Designing an antibody Fv against an archaeal HicA family toxin

How can a protein grip a surface where charged and oily side chains lie side by side? This site, on an archaeal type II toxin-antitoxin system HicA family toxin, mixes arginines, lysines and a glutamate with methionine, proline and leucine. Covering the oily groups releases water, but covering a charge is costly unless it finds a partner. Nothing here was made or assayed, so all structures and binding effects are predictions.

Target: MGRTTFTGREVAKVLMKFGYEPKSRSGSHLTLEYVNPDTGDVRRPTVPLHGEIPRGTLGSIAEQCGAEDFHSFCEWIDDHC

Starting Fv: VH: QVQLQESGPGLVAPSQSLSITCTVSGFSLSLFSVNWVRQPPGKGLEWLGMINPGGTAYYNSALKSRLSISKDNSKSQVFLKMNSLHTDDTARYYCARQIKSYLDYWGQGTTLTVSS VL: DIVLTQSPASLSASVGETVTITCRASGNVGFRLAWYQQKQGKSPQLLVYYVLFLRDGVPSRFSGSGSGTQYSLKINSLQPEDFGSYYCQHGVGGLLTFGGGTKLEIK

Backbone model:
């Protein structure tokens, strides 16, 4: 079973490696944006930047990124952080 | 590993032209933009221009009339040309790789002295 | 065109102190602001990108902050190797510009 806990900065940095860019910030929360260049699909995850992300929040981020399942998302983050 | 290295003439007379070559390795010019930045002795950094992967160049508006940036992807080289040199063009000239809106790898620079 | 104004132009501080360098933009630059460190006789090195993210290998005593037109680089617990010049930089649409620089001297 792979790693399932990450800091907000770790997650944000991986997202930025894969084409996400910062869009807005509210307090310690950063909203990033990805626009698929082929389909025009838009993804806007919001990531808390302080400390480790709670499991439920990480699940919400995975959904906002369009991930098929939570553990595949975590494996992808772990492979690139 | 990503590397950039500048080579140029060192010393040039006023009113003549400058030609500096940036040779890159560890990445493709078809995928990354390259920028030119200069620094006069004891002074700050001044952006000169950039060339994007598609070969389109952008220039500092104050210098645009004197600058030309081009590249040869197959030789991994980017070229800076500057006409009508003044003594104020004396500086260290850098090339740097761009990712998004920032410059993540820099060459060590080459010094140009413009003197009669 | 965006103009970046850094302050102070120079400062001296002791090892162990905390210093803050400011970059003011003539218009809203959002997240498109970076910081560079240049040690004497060396090329600039990217330090911070997108306002607040440290390049890999940069010590955690460095931090970037700001929004809109006001941006800062903070160095906690200043070390001798932090001596040098610091530049902020903005870029959009193929155009880049640098701040005037801040020279940091260690007492």
């Amino acid at each position: 079973m792979g790693r399932t806990t990450f800091t907000g900065r770790e997650v944000a940095k991986v997202l930025m490696k894969f084409g996400y860019e910062p869009k807005s910030r509210s307090g310690s929360h950063l909203t990033l944006e990805y626009v698929n260049p082929d389909t025009g699909d838009v993804r806007r995850p919001t990531v808390p930047l302080h400390g480790e992300i709670p499991r439920g929040t990480l699940g919400s981020i995975a959904e906002q990124c369009g991930a098929e399942d939570f553990h595949s998302f975590c494996e992808w983050i772990d492979d690139h952080c | 590993q990503v590397q950039l290295q500048e080579s140029g003439p060192g010393l040039v007379a006023p009113s003549q032209s400058l030609s500096i070559t940036c040779t890159v390795s560890g990445f493709s010019l078809s995928l990354f933009s390259v920028n030119w930045v200069r620094q006069p002795p004891g002074k700050g950094l001044e952006w000169l221009g950039m060339i994007n992967p598609g070969g389109t160049a952008y220039y500092n508006s104050a210098l645009k009339s004197r600058l030309s940036i081009s590249k040869d992807n197959s030789k991994s080289q980017v070229f800076l040309k500057m006409n009508s040199l003044h003594t104020d063009d004396t500086a260290r000239y850098y090339c740097a790789r761009q990712i998004k809106s920032y410059l993540d790898y820099w060459g060590q620079g080459t010094t140009l002295t413009v003197s009669s | 065109d965006i103009v970046l104004t850094q302050s102070p132009a120079s400062l001296s501080a002791s090892v162990g102190e905390t210093v803050t360098i400011t970059c003011r933009a003539s218009g809203n630059v959002g997240f498109r602001l970076a910081w560079y460190q240049q040690k004497q006789g060396k090329s600039p090195q990217l330090l911070v990108y997108y306002v607040l993210f440290l390049r890999d290998g940069v010590p955690s005593r460095f931090s970037g902050s700001g929004s809109g037109t006001q941006y800062s680089l903070k160095i906690n617990s200043l070390q001798p190797e932090d001596f040098g010049s610091y530049y902020c930089q903005h870029g959009v649409g193929g155009l880049l510009t640098f701040g005037g620089g801040t020279k940091l001297e260690i007492k």

Binder residues carry H: or L: for the heavy or light chain, and unprefixed residues are the target's. Numbering is sequential along each chain. Each round is compared with the baseline, the best design so far.

Round 1. What does phenylalanine do in place of L:Tyr50, in CDR-L2?

Result: Predicted binding is essentially unchanged, and the baseline stays. The ring still lies against Met16 and Pro22 and now also meets Glu21, so the hydroxyl seems dispensable in this design.

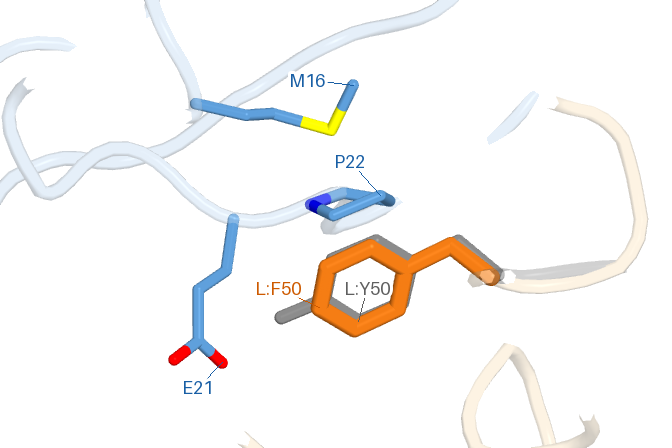
Phenylalanine in place of L:Tyr50 near Met16, Glu21 and Pro22, with the old side chain gray, the new one orange and target residues blue. Throughout, dashed lines are the polar contacts of just the one model drawn; the description keeps to bonds found in a majority of the models.

Round 2. What about aspartate in place of L:Gly93, in CDR-L3?

Result: Computed binding holds level, so glycine stays. Neither residue steadily touches the target. L:Phe31 lets go of Lys23 and L:Leu52 of Arg25, at no evident cost.

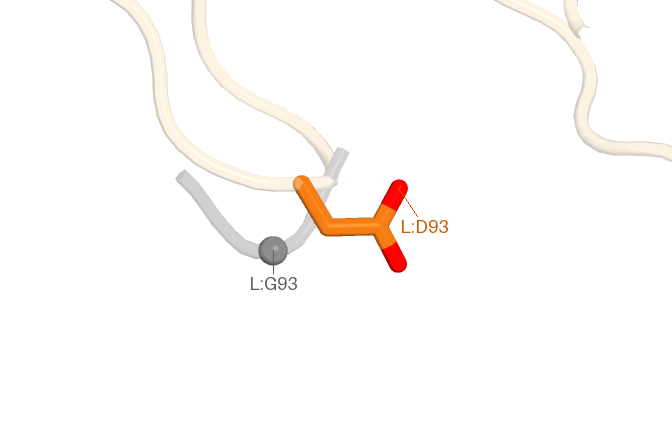
Aspartate in place of L:Gly93, with no target residue close enough to draw.

Round 3. How does tryptophan fare in place of L:Tyr50?

Result: Predicted affinity decreases, and tyrosine is kept. Tryptophan touches Met16, Glu21 and Pro22, just as phenylalanine does, while L:Phe31 loses Lys23. These contacts do not explain the drop, though the larger ring may fit less comfortably.

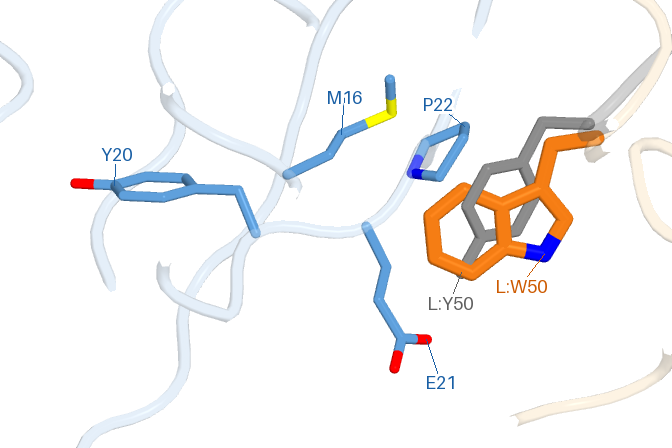
Tryptophan in place of L:Tyr50, with Met16, Tyr20, Glu21 and Pro22.

Round 4. What follows from proline in place of L:Phe31, lysine in place of L:Arg32, leucine in place of L:Phe53 and phenylalanine in place of L:Asp56?

Result: Computed binding goes down sharply, and the set is dropped. The variant cannot be placed reliably. In the baseline, L:Phe31 in CDR-L1 covers the strand residues Pro22, Lys23, Ser24 and Leu30, while L:Arg32 grazes Glu21. From CDR-L2, L:Phe53 covers Ala12, Lys13, Met16 and Leu30, and L:Asp56 pairs with Lys13. Losing rings and charge together could explain the fall.

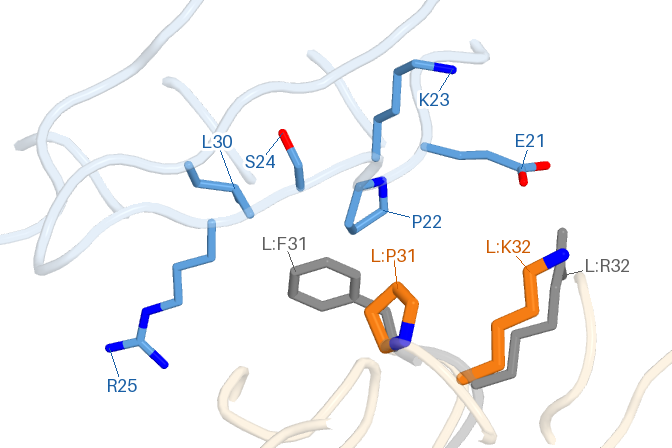
Proline in place of L:Phe31 and lysine in place of L:Arg32, laid onto the earlier pose near Glu21 to Arg25 and Leu30.

Round 5. What happens with arginine in place of H:Lys100, in CDR-H3?

Result: Predicted affinity is about the same, and lysine remains. Arginine preserves the salt bridge to Glu21, rests against that residue and adds a hydrogen bond to the Met16 backbone. Either positive side chain appears to serve.

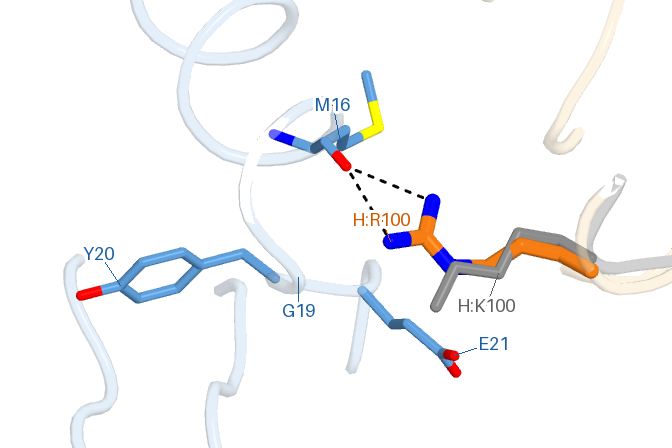
Arginine in place of H:Lys100, with Met16, Gly19, Tyr20 and Glu21.

Round 6. What comes of alanine in place of L:Phe31, phenylalanine in place of L:Tyr49, histidine in place of L:Tyr50 and tyrosine in place of L:Phe53?

Result: Predicted binding is greatly reduced, and none is retained. No dependable pose emerges. Framework residue L:Tyr49 only brushes Lys13 and Met16 in the baseline, so disturbing the other, well-packed rings is the likelier cause, although no substitution is isolated.

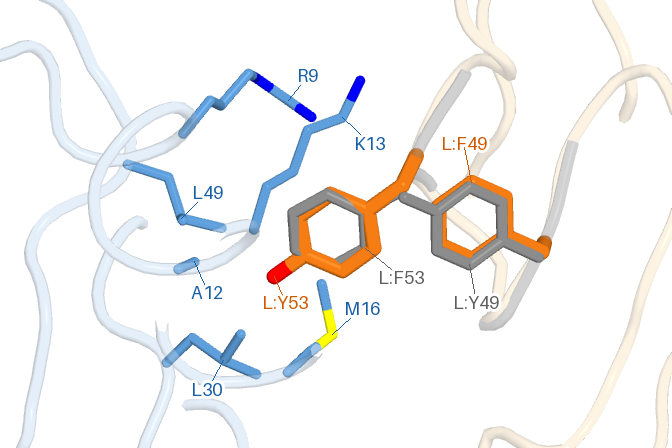
Tyrosine in place of L:Phe53 and phenylalanine in place of L:Tyr49, laid onto the earlier pose near Lys13, Met16 and Leu30.

Round 7. What is the effect of arginine in place of H:Tyr102, in CDR-H3?

Result: Computed binding goes up, making this the baseline. Neither side chain has a steady target contact, so the benefit may be indirect. L:Tyr50 gains a hydrogen bond to Glu21 and L:Asp56 a salt bridge to Lys17, while L:Leu52 slips off Arg25.

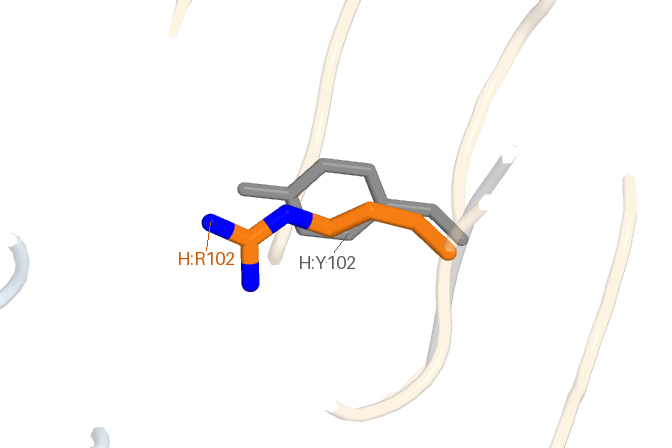
Arginine in place of H:Tyr102, with no target residue close enough to draw.

Round 8. How does glutamate do in place of L:Leu52, in CDR-L2?

Result: Predicted affinity increases, and glutamate is carried forward. Leucine lies against Leu49 and makes a backbone hydrogen bond to Arg9. Glutamate trades these for salt bridges with Arg9 and Arg25, while L:Phe53 picks up Leu49. A carboxylate probably suits these positive neighbours better than a hydrocarbon.

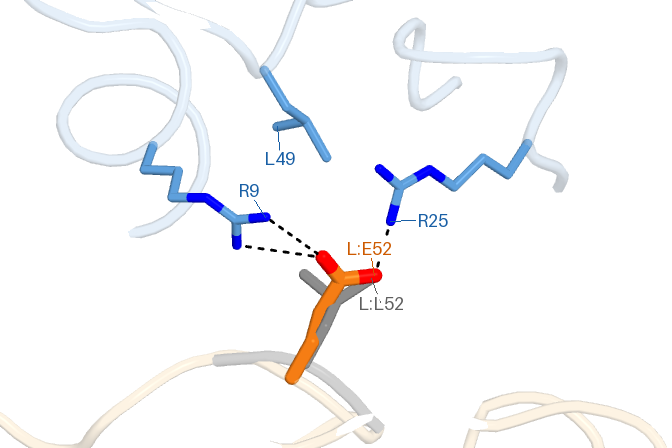
Glutamate in place of L:Leu52, with Arg9, Arg25 and Leu49.

Round 9. And tyrosine in place of L:Arg55, in CDR-L2?

Result: Predicted binding hardly moves, so the baseline stands. Both residues merely graze Lys13, which may be why their chemistry matters little.

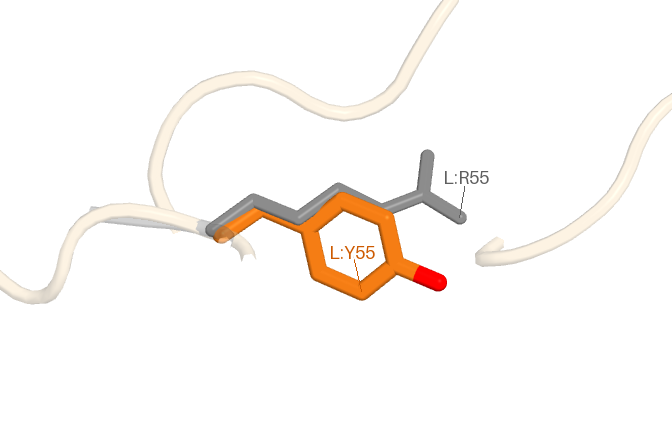
Tyrosine in place of L:Arg55, with no target residue close enough to draw.

Round 10. What about valine in place of H:Ile99, aspartate in place of L:Leu54, tyrosine in place of L:Arg55 and phenylalanine in place of L:Leu96?

Result: The combination is expected to help, and it all enters the baseline. L:Asp54 keeps leucine's backbone hydrogen bond to Lys13 and adds salt bridges with the helix residues Arg9 and Lys13. The other new residues make no steady target contact. H:Arg102 now hydrogen-bonds to the Met16 backbone, as does the L:Glu52 backbone to Arg9. L:Phe53 exchanges Ala12 for Arg9, and L:Asp56 releases Lys13. The new acid is a plausible contributor, but the credit belongs to the set.

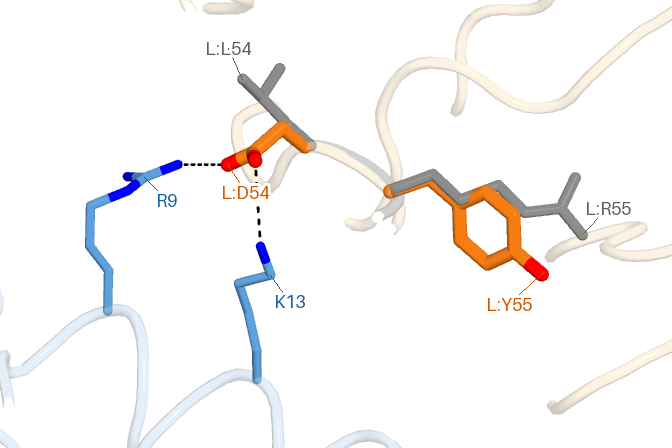
Aspartate in place of L:Leu54 and tyrosine in place of L:Arg55, with Arg9 and Lys13.

Round 11. What does tryptophan do in place of L:Phe53?

Result: Computed binding stays about level, and phenylalanine remains. Tryptophan keeps Arg9, Lys13, Met16 and Leu49 but swaps Leu30 for Ala12. L:Asp56 regains Lys13, while H:Lys100 loses its salt bridge and L:Phe31 its hold on Leu30. The bigger ring seems to rearrange contacts without net benefit.

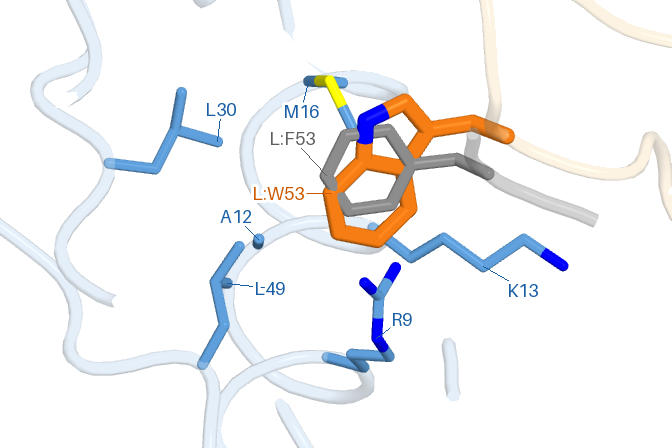
Tryptophan in place of L:Phe53, with Arg9, Ala12, Lys13, Met16, Leu30 and Leu49.

Round 12. And threonine in place of L:Phe53?

Result: Predicted affinity decreases steeply, so threonine is discarded. It reaches only Lys13 and Met16, abandoning Arg9, Leu30 and Leu49. L:Asp54 loses its salt bridges and L:Glu52 its backbone hydrogen bond, though L:Asp56 regains Lys13. A large ring probably both covers the oily patch and steadies its neighbours.

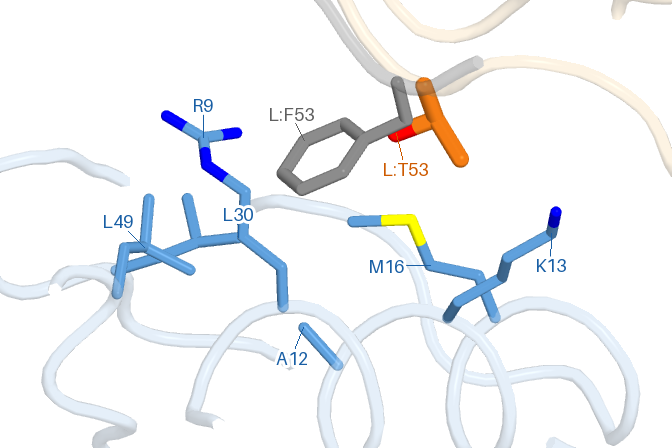
Threonine in place of L:Phe53, with Arg9, Ala12, Lys13, Met16, Leu30 and Leu49.

Round 13. What follows from isoleucine in place of L:Phe31, phenylalanine in place of L:Tyr50, tyrosine in place of L:Phe53 and histidine in place of L:Asp54?

Result: This is expected to hurt badly, and the baseline holds. The pose is too uncertain to read. The set removes the ring over Pro22 and Leu30, the hydroxyl bonded to Glu21 and the acid paired with Arg9 and Lys13, and brings a hydroxyl to the oily patch. Any of these could contribute.

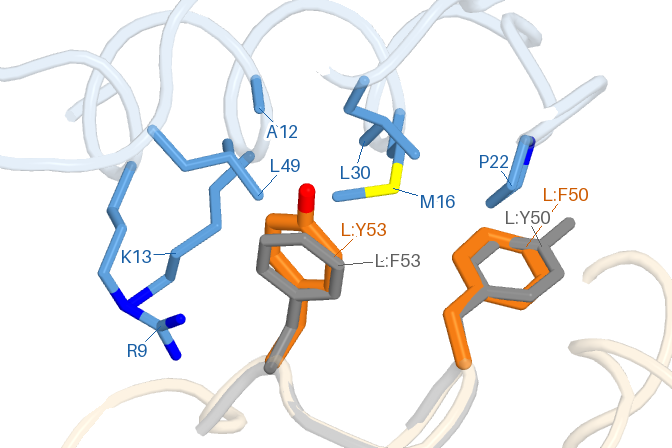
Tyrosine in place of L:Phe53 and phenylalanine in place of L:Tyr50, laid onto the earlier pose near Met16, Pro22 and Leu30.

Round 14. How does tryptophan fare in place of L:Glu52?

Result: Computed binding goes down, and glutamate stays. Tryptophan keeps the backbone hydrogen bond to Arg9 and leans on Arg25, but the salt bridges vanish. L:Phe31 loses Leu30, and L:Phe53 exchanges Arg9 for Ala12. Packing apparently cannot fully replace charge pairing here.

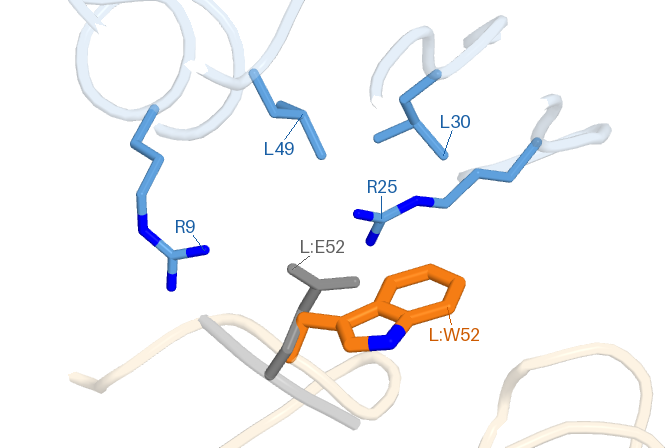
Tryptophan in place of L:Glu52, with Arg9, Arg25, Leu30 and Leu49.

Round 15. What comes of arginine in place of H:Lys100, aspartate in place of L:Arg32, leucine in place of L:Asp54 and glutamate in place of L:Gly93?

Result: Predicted binding is much reduced, and the set is rejected. H:Arg100 still pairs with Glu21, and L:Glu93 has no steady contact. However, L:Asp32 forfeits the salt bridge that arginine by now makes with Glu21, and L:Leu54 keeps only its backbone bond to Lys13. The hydrogen bonds from H:Arg102 and L:Tyr50 also go. Lost charge pairing is a likely cause, but the blame cannot be divided.

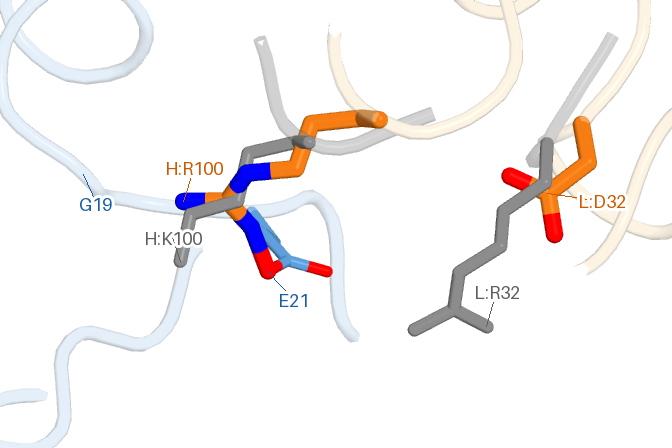
Arginine in place of H:Lys100 and aspartate in place of L:Arg32, with Gly19 and Glu21.

Round 16. What happens with lysine in place of L:Glu52?

Result: Predicted affinity falls a long way, so lysine is not adopted. The backbone bond to Arg9 survives, but the salt bridges give way to a positive charge close to Arg25, which presumably repels it.

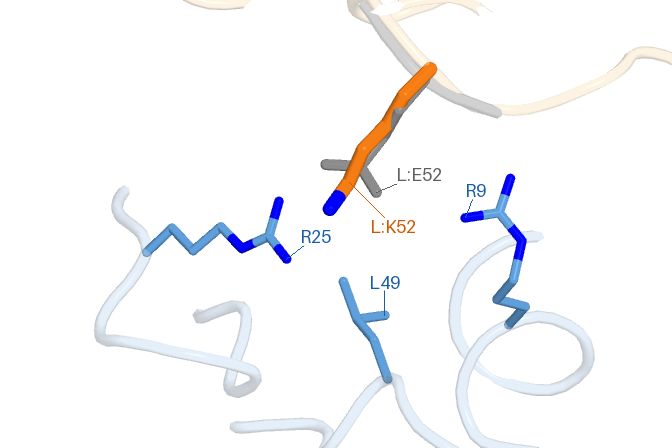
Lysine in place of L:Glu52, with Arg9, Arg25 and Leu49.

Round 17. What about valine in place of L:Glu52?

Result: Computed binding drops heavily, and glutamate is retained. Valine makes only the backbone bond to Arg9, and H:Lys100, H:Arg102 and L:Tyr50 lose contact with Gly19, the Met16 backbone and the side of Glu21, respectively. Repulsion is evidently not needed for a large loss. Tryptophan may soften its own loss by packing against Arg25.

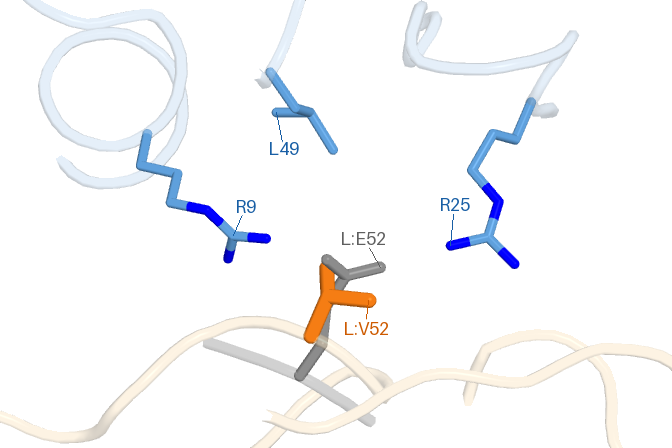
Valine in place of L:Glu52, with Arg9, Arg25 and Leu49.

Round 18. What is the effect of threonine in place of H:Arg102?

Result: Predicted binding is reduced, and arginine stays. Threonine lacks the hydrogen bond to the Met16 backbone, while L:Tyr50 loses Glu21 and H:Lys100 loses Gly19. As in round 7, arginine here goes with the L:Tyr50 hydrogen bond, suggesting that it helps position nearby residues.

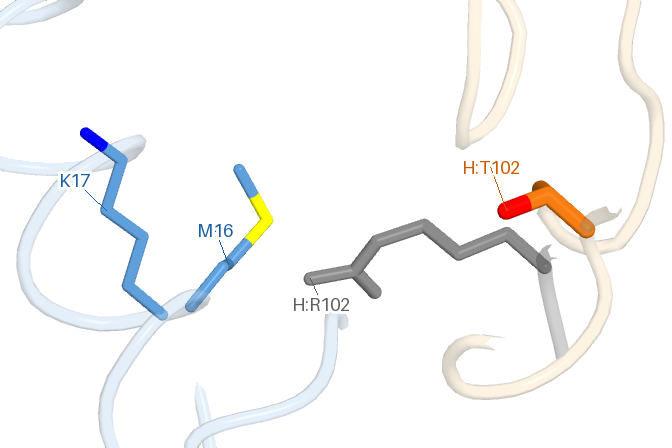
Threonine in place of H:Arg102, with Met16 and Lys17.

The best design is the baseline from round 10, with far better predicted binding than the start and a confidently modelled interface. It carries H:Val99, H:Arg102, L:Glu52, L:Asp54, L:Tyr55 and L:Phe96.

Final Fv: VH: QVQLQESGPGLVAPSQSLSITCTVSGFSLSLFSVNWVRQPPGKGLEWLGMINPGGTAYYNSALKSRLSISKDNSKSQVFLKMNSLHTDDTARYYCARQVKSRLDYWGQGTTLTVSS VL: DIVLTQSPASLSASVGETVTITCRASGNVGFRLAWYQQKQGKSPQLLVYYVEFDYDGVPSRFSGSGSGTQYSLKINSLQPEDFGSYYCQHGVGGLFTFGGGTKLEIK

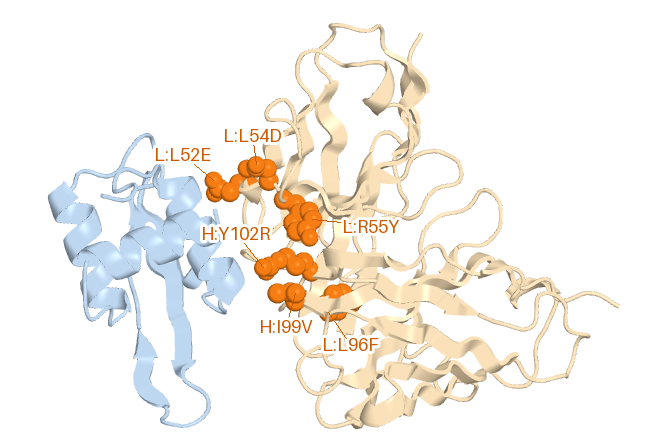
The final complex, with the target pale blue, the binder pale orange and side chains that differ from the start as orange spheres.

What does this target want? The predictions favor aromatic rings bordered by matched charges. L:Phe53, or tryptophan there, covers the patch around Met16 and Leu49. L:Tyr50 lies over Met16 and Pro22, and L:Phe31 over Pro22 and Leu30. Acids face the basic residues: L:Glu52 meets Arg9 and Arg25, L:Asp54 meets Arg9 and Lys13, and L:Asp56 meets Lys17. Positive side chains at H:100 and L:32 pair with Glu21, while H:Arg102 reaches the Met16 backbone. The evidence is firmest for L:52, L:53 and H:102, since L:31, L:32, L:54 and L:56 change only in combinations.

The predictions argue against a positive or uncharged replacement for L:Glu52, a small residue at L:53, tryptophan at L:50, trading away H:Arg102, and altering several contact rings at once.